User: The target is an addiction module antitoxin from the Terrabacteria group, possibly one domain of it: MSKISIEVSPETAAAYQSASSEEKERVRILIDLLMRRPSEDDSDFLGKLMDEISDRAEARGLTPEILESLLNEP

The starting minibinder is: SKKKKRILKRIIRKAEKYPVIFPAALDKDLFEDFKFVKEVLNIMIDRLLSSEDDDDDDEDFKKEVKKEAKEVKKMFDKVEEKMEKKLQ

This is the structural model for those sequences.
Amino acid sequence: MSKISIEVSPETAAAYQSASSEEKERVRILIDLLMRRPSEDDSDFLGKLMDEISDRAEARGLTPEILESLLNEP
Amino acid sequence: SKKKKRILKRIIRKAEKYPVIFPAALDKDLFEDFKFVKEVLNIMIDRLLSSEDDDDDDEDFKKEVKKEAKEVKKMFDKVEEKMEKKLQ
């Protein structure tokens, strides 16, 4: 893991410093995404991110049957 | 050119599999999770569609993939809208 320094507004700096660990991690992910060239790994990264979020949803009682019914709701 | 097209197709297909998963999980944390995935997806798609240097030769592919990308973006917008309504 490496560090970079960038100049930001005082408002941005304060927002980052007060952000949760998860929000800071998401900022780091967006920085990595914006600085990288498109690659074969992008689909795998998206898939891993979606799998992680799907796992959290299942832990909260979400099932495939419930998901399917929601898309059919008006 | 061919590599970028394959990357974009894989991203679109991956996203098509997962948008159903999130709307039934109705808490603020999962709503924020979905919005983050949507932001990542939009960035990935937009970068590949705006990269024209190698793609000028294949207008049929670009038109087809652009249509599929637009449909996936609309699906994610619809899912976000449903989540937002259920949280109110």

Where do they meet?

Model: Mainly along target residues R26 to R60, a helical surface with a hydrophobic stretch from L30 to I53 and acidic groups such as E40, D44 and D51. The binder uses its first two helices and the loop between them. Structures and outcomes here are all computed, not measured, with binding changes reflecting how a structure predictor rates each variant's interface.

User: What do Y18I and K86E do to the binder?

Model: The variant is predicted to bind worse. In the loop, I18 still touches target M50 but loses the tyrosine's hydrogen bond to D51. In helix 3, E86 gives up a marginal contact. Either could contribute.

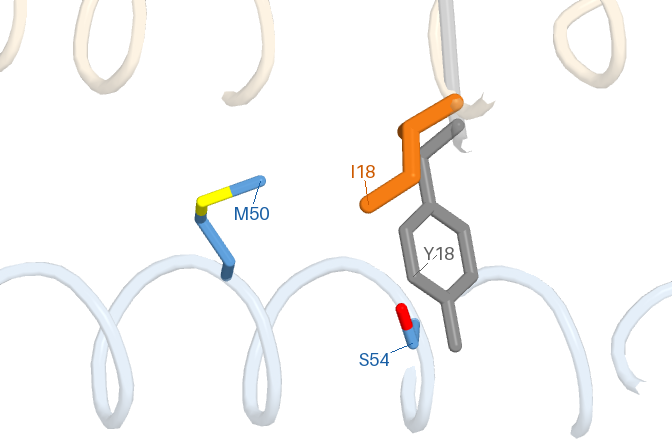
Y18I near target M50 and S54, with the old side chain gray, the new one orange and target residues blue. The close-ups each come from a single predicted structure, whose polar contacts are dashed; only those that persist from model to model count as bonds in the text.

User: What about K14I, F22I and F36L?

Model: Predicted binding is much weaker, and the complex cannot be modelled reliably. Binder K14 originally lies against target L46 and G47, F22 grazes I53, and F36 in helix 2 nestles among R26, I29, L30 and L49. Leucine may fill that space poorly.

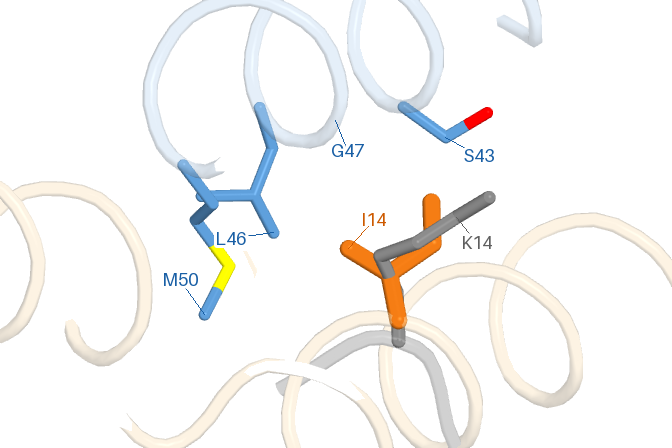
K14I beside target L46, G47 and M50.

User: And I7M with F36N?

Model: This pair is predicted to be strongly deleterious, leaving the binder's placement uncertain. I7 in helix 1 normally meets target S39 and E40. Polar asparagine seems ill suited to F36's largely hydrophobic site, though I7M may share the blame.

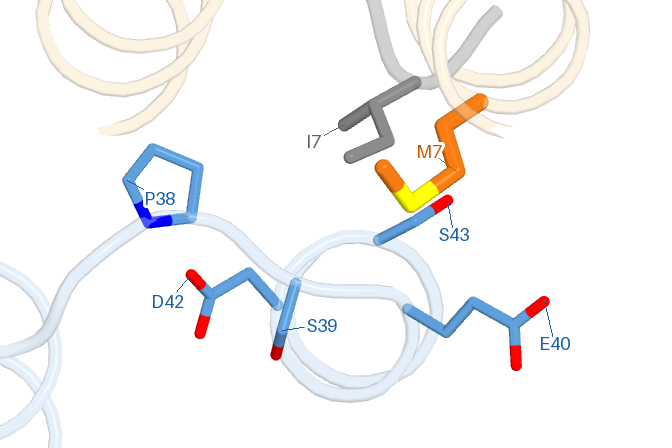
I7M near target S39 and E40.

User: How do A15M and L48R fare?

Model: The variant is predicted to bind far more weakly, with no dependable structure. Binder A15 skims target L46 and M50, where methionine might crowd. L48R puts a charge where leucine rests against target P38.

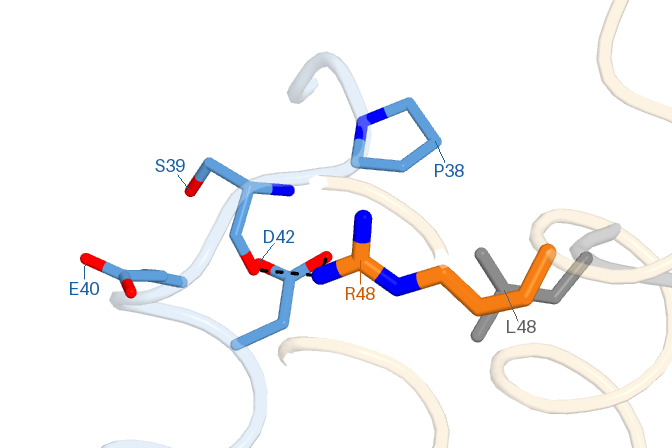
L48R beside target P38.

User: What happens with I11Q and P23A?

Model: Predicted binding is far weaker, and the arrangement is unresolved. The mutations replace the binder's I11, against target S43, and P23, against L70. Lost nonpolar contact or a floppier loop could be responsible.

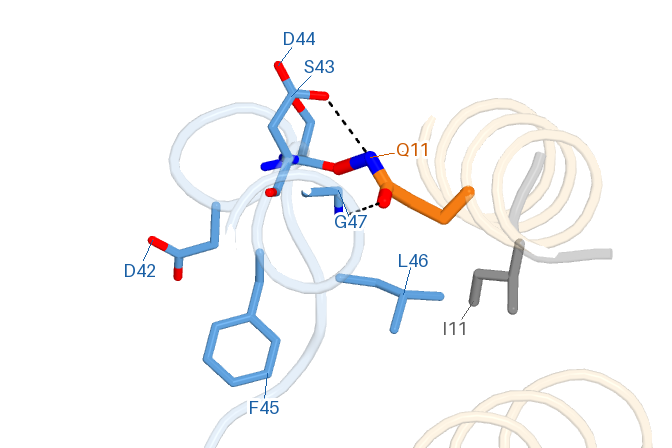
I11Q near target S43 and L46.

User: And K82V with K86D, in helix 3?

Model: They are predicted to be roughly neutral, so the starting sequence remains the working design. V82 loses lysine's hydrogen bonds to the backbone of target L70 and L71, while position 86 stays peripheral. Those bonds appear dispensable.

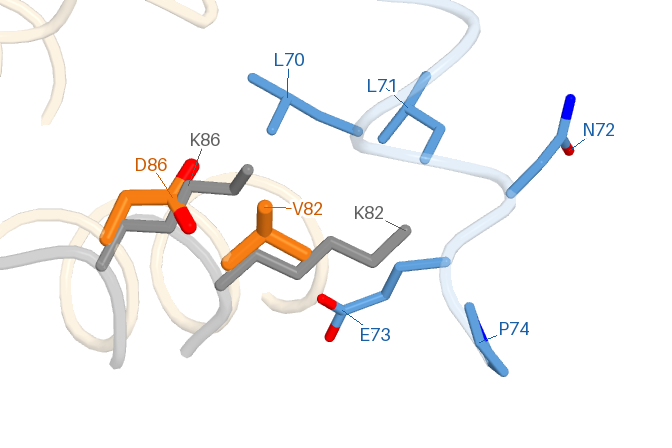
K82V and K86D near target L70, L71 and E73.

User: What do A24I and M44Y do?

Model: The variant is predicted to bind much worse, with no trustworthy placement. Binder A24 only brushes target L62 and I66, whereas M44 in helix 2 fits among L33, D42 and L46. A rigid ring may not fit where flexible methionine does.

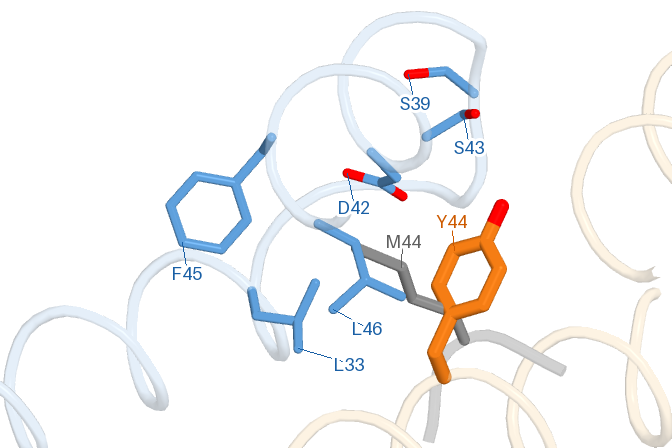
M44Y among target L33, D42 and L46.

User: How about I11A and D33Y?

Model: Predicted binding is weaker, and the new contacts are uncertain. Alanine shortens the side chain facing target S43. Tyrosine removes binder D33's salt bridges to target R26 and R56 and adds bulk. The two effects cannot be separated.

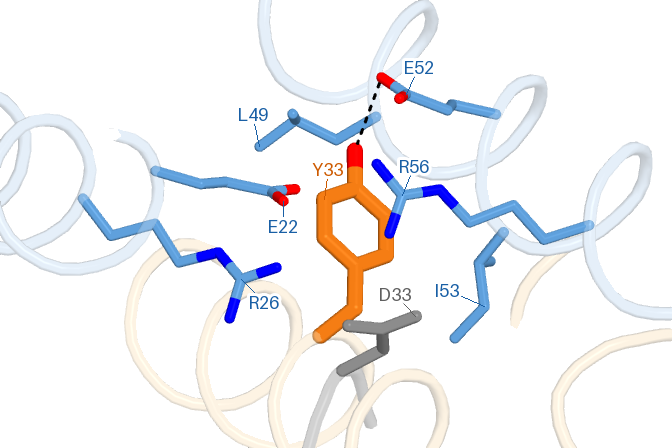
D33Y near target R26, I53 and R56.

User: And D27A, L41A and I43S?

Model: Together they are predicted to be highly deleterious, yielding no reliable complex. They remove binder D27's salt bridge to target R60, trim L41 near L46, and turn I43 polar beside L33 and L34. Lost hydrophobic coverage plausibly contributes.

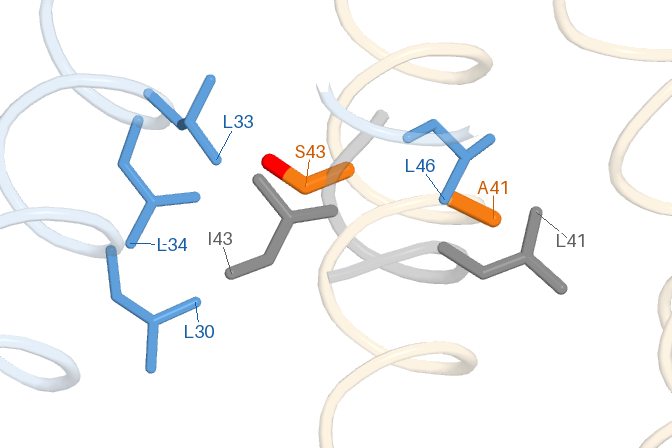
I43S and L41A near target L33, L34 and L46.

User: What about V20M with M44H?

Model: The variant is predicted to bind more weakly, and its geometry is unclear. Binder V20 has only a glancing contact with target L67, so a polar ring replacing M44 between target L33 and L46 is the likelier cause, though unproven.

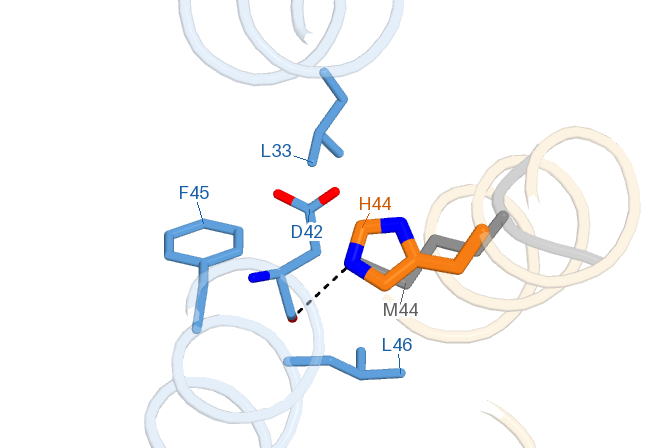
M44H among target L33, D42 and L46.

User: How do R10V, Y18L and V20I compare?

Model: Predicted binding is weaker. Binder V10 touches target S43 but cannot make arginine's salt bridges to E40 and D44. L18 keeps M50 and loses the D51 hydrogen bond. I20 sits more firmly against L67, apparently without compensating.

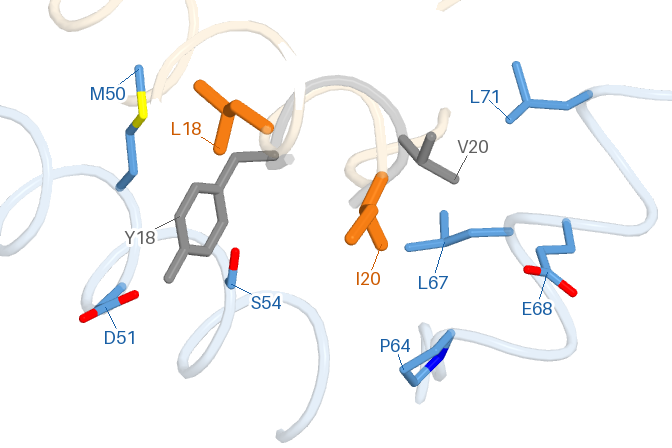
V20I and Y18L near target L67, M50 and D51.

User: And Y18F with R47K?

Model: This variant is predicted to bind better and becomes the working design. Binder F18 gives up the D51 hydrogen bond but reaches target I53 as well as M50, suggesting that the ring matters more than the hydroxyl. At the end of helix 2, K47 loses the salt bridge to target D42 but hydrogen bonds to the backbone of L34 as well as L33 and R36. Either mutation could supply the gain.

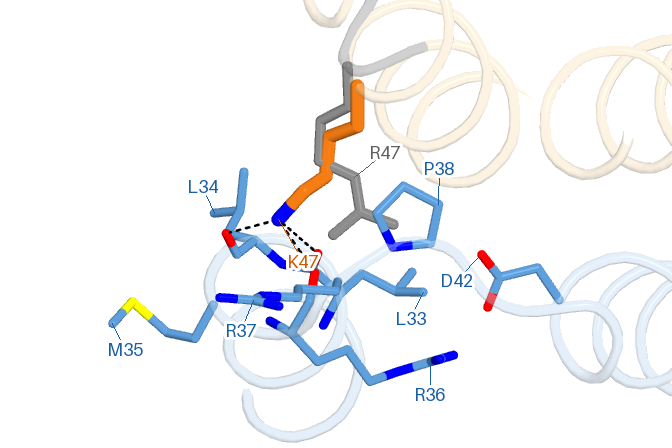
R47K beside target L33, L34, R36 and P38.

User: What do R10K and V40L do?

Model: The variant is predicted to bind more tightly, and both mutations carry forward. In the preceding design, binder R10 merely touches target S43, whereas K10 forms a salt bridge with D44. L40 meets target L30, L33 and L46, where valine meets L33 and L49, so it may fill the hydrophobic surface better. Binder K14 also gains a salt bridge to target D51.

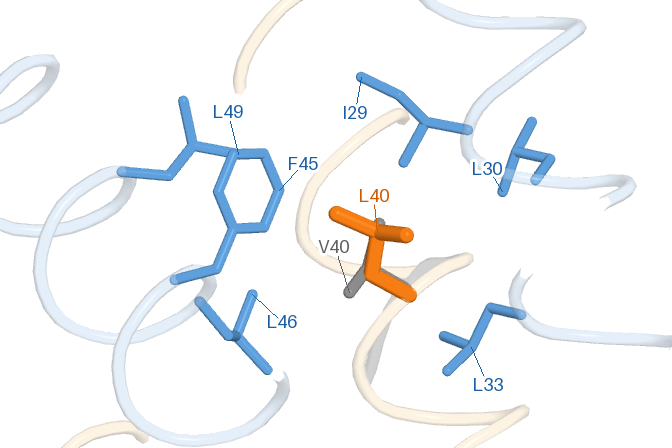
V40L among target L30, L33 and L46.

User: How about K10D, E32G and F36S?

Model: Predicted binding is much weaker, with no credible placement. Binder D10 would put a negative charge near target D44, glycine could loosen helix 2 near target R26, and serine removes F36's ring from its hydrophobic site.

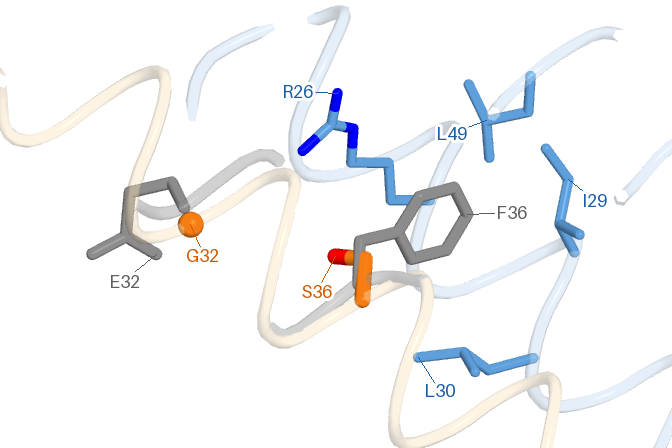
F36S and E32G near target R26, I29, L30 and L49.

User: And K10L, I21L and M44E?

Model: They are predicted to be strongly deleterious, leaving the interface undetermined. Binder L10 cannot pair with target D44, and E44 would bring a like charge near target D42. I21L is a subtler change of shape beside target A57.

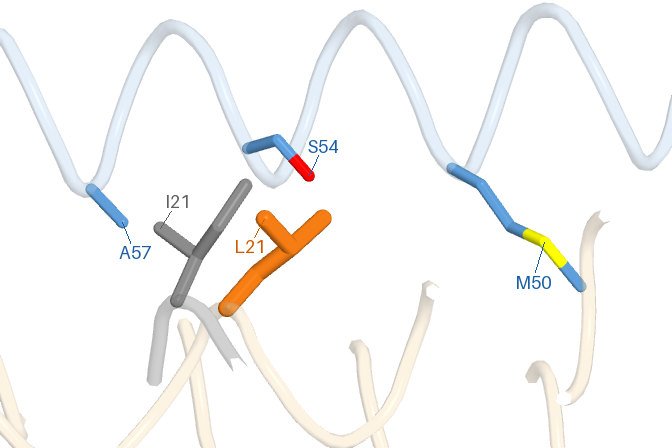
I21L near target S54 and A57.

User: What happens with K10V and F18H?

Model: The variant is predicted to bind far worse. Binder V10 loses the salt bridge to target D44 and finds no lasting partner. H18 keeps M50 but trades I53 for hydrogen bonds to D51 and S54. These new bonds apparently do not offset the losses.

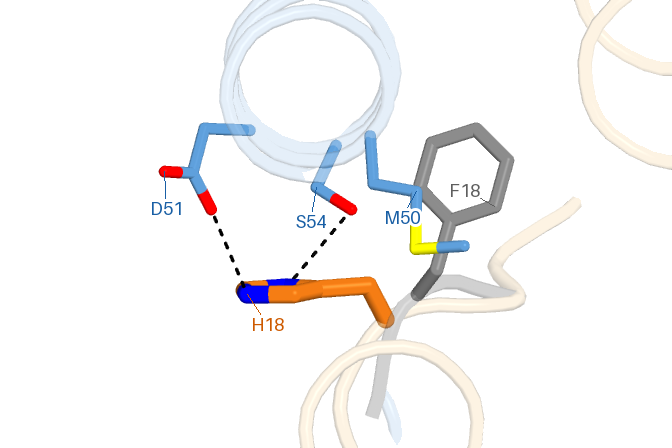
F18H beside target M50, D51 and S54.

User: What about A15N and M44L?

Model: Predicted binding is far weaker. Binder N15 presses against target M50, while L44 keeps D42 but exchanges L33 and S43 for P38. Branched leucine may lack methionine's reach, though these modest shifts do not fully explain so large a drop.

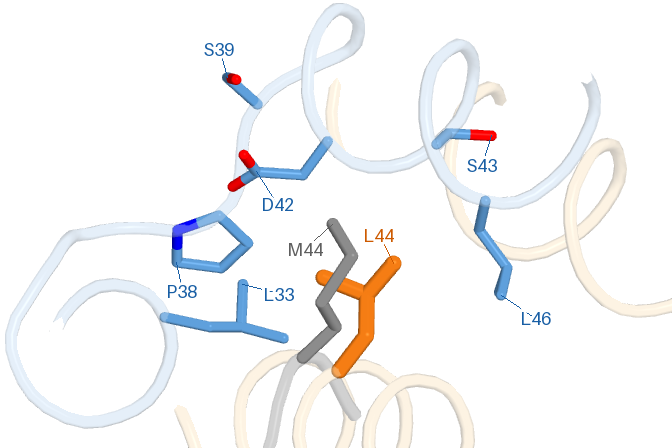
M44L near target L33, P38 and D42.

User: And A24G, D33L and E52I?

Model: The variant is predicted to bind better and becomes the working design. Binder L33 gives up salt bridges to target R26 and R56 and instead lies against R26, E52 and I53. That also removes a like charge near target E22, and binder D27 now pairs with R56. Binder positions 24 and 52 make no consistent contact before or after, so D33L is the likeliest contributor, though it is not isolated.

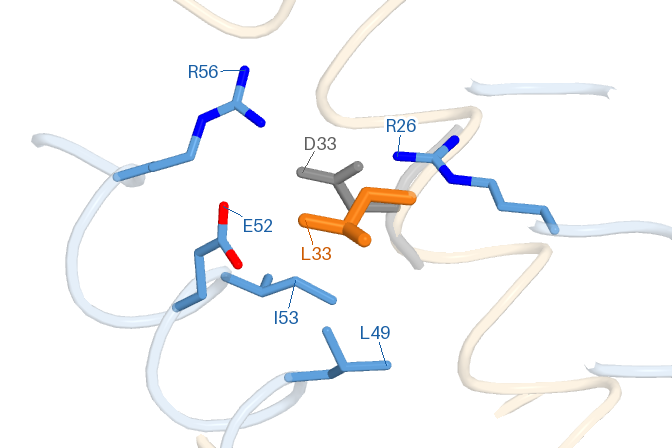
D33L among target R26, E52, I53 and R56.

User: Which design is best overall?

Model: The one carrying R10K, Y18F, A24G, D33L, V40L, R47K and E52I. It is predicted to bind far better than the start, with a confidently modelled interface: SKKKKRILKKIIRKAEKFPVIFPGALDKDLFELFKFVKELLNIMIDKLLSSIDDDDDDEDFKKEVKKEAKEVKKMFDKVEEKMEKKLQ

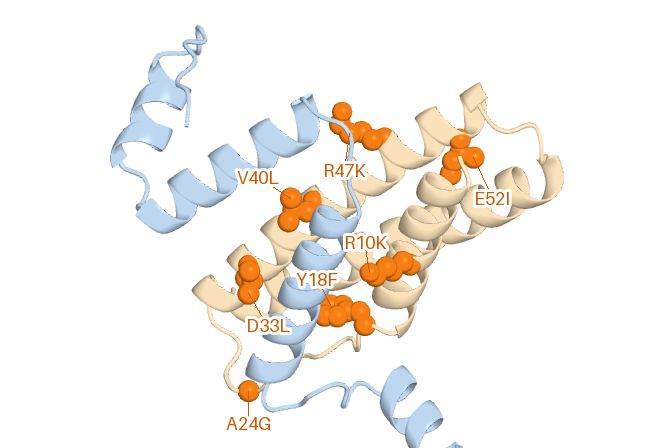
The final complex, with the target pale blue, the binder pale orange and changed side chains as orange spheres.

User: What does this target want from a binder?

Model: The predictions favor a hydrophobic face on binder helix 2, built from L33, F36, V37, L40, I43 and M44 and covering target L30, L33, L34, L46, L49 and I53. They also favor phenylalanine at binder position 18 against target M50 and I53, with I11 against S43 and L48 against P38.

Around that core, they favor binder lysines at 10 and 14 facing target E40, D44 and D51, D27 facing R56, and K47 reaching the backbone at L34. Helix 3 contacts seem to matter little.

Avoid smaller or polar replacements for F36, and acidic or nonpolar residues at binder position 10. Keep M44 too, since ringed, acidic and branched replacements all accompany weaker predicted binding. Because every variant combines mutations, these preferences for individual positions remain inferences.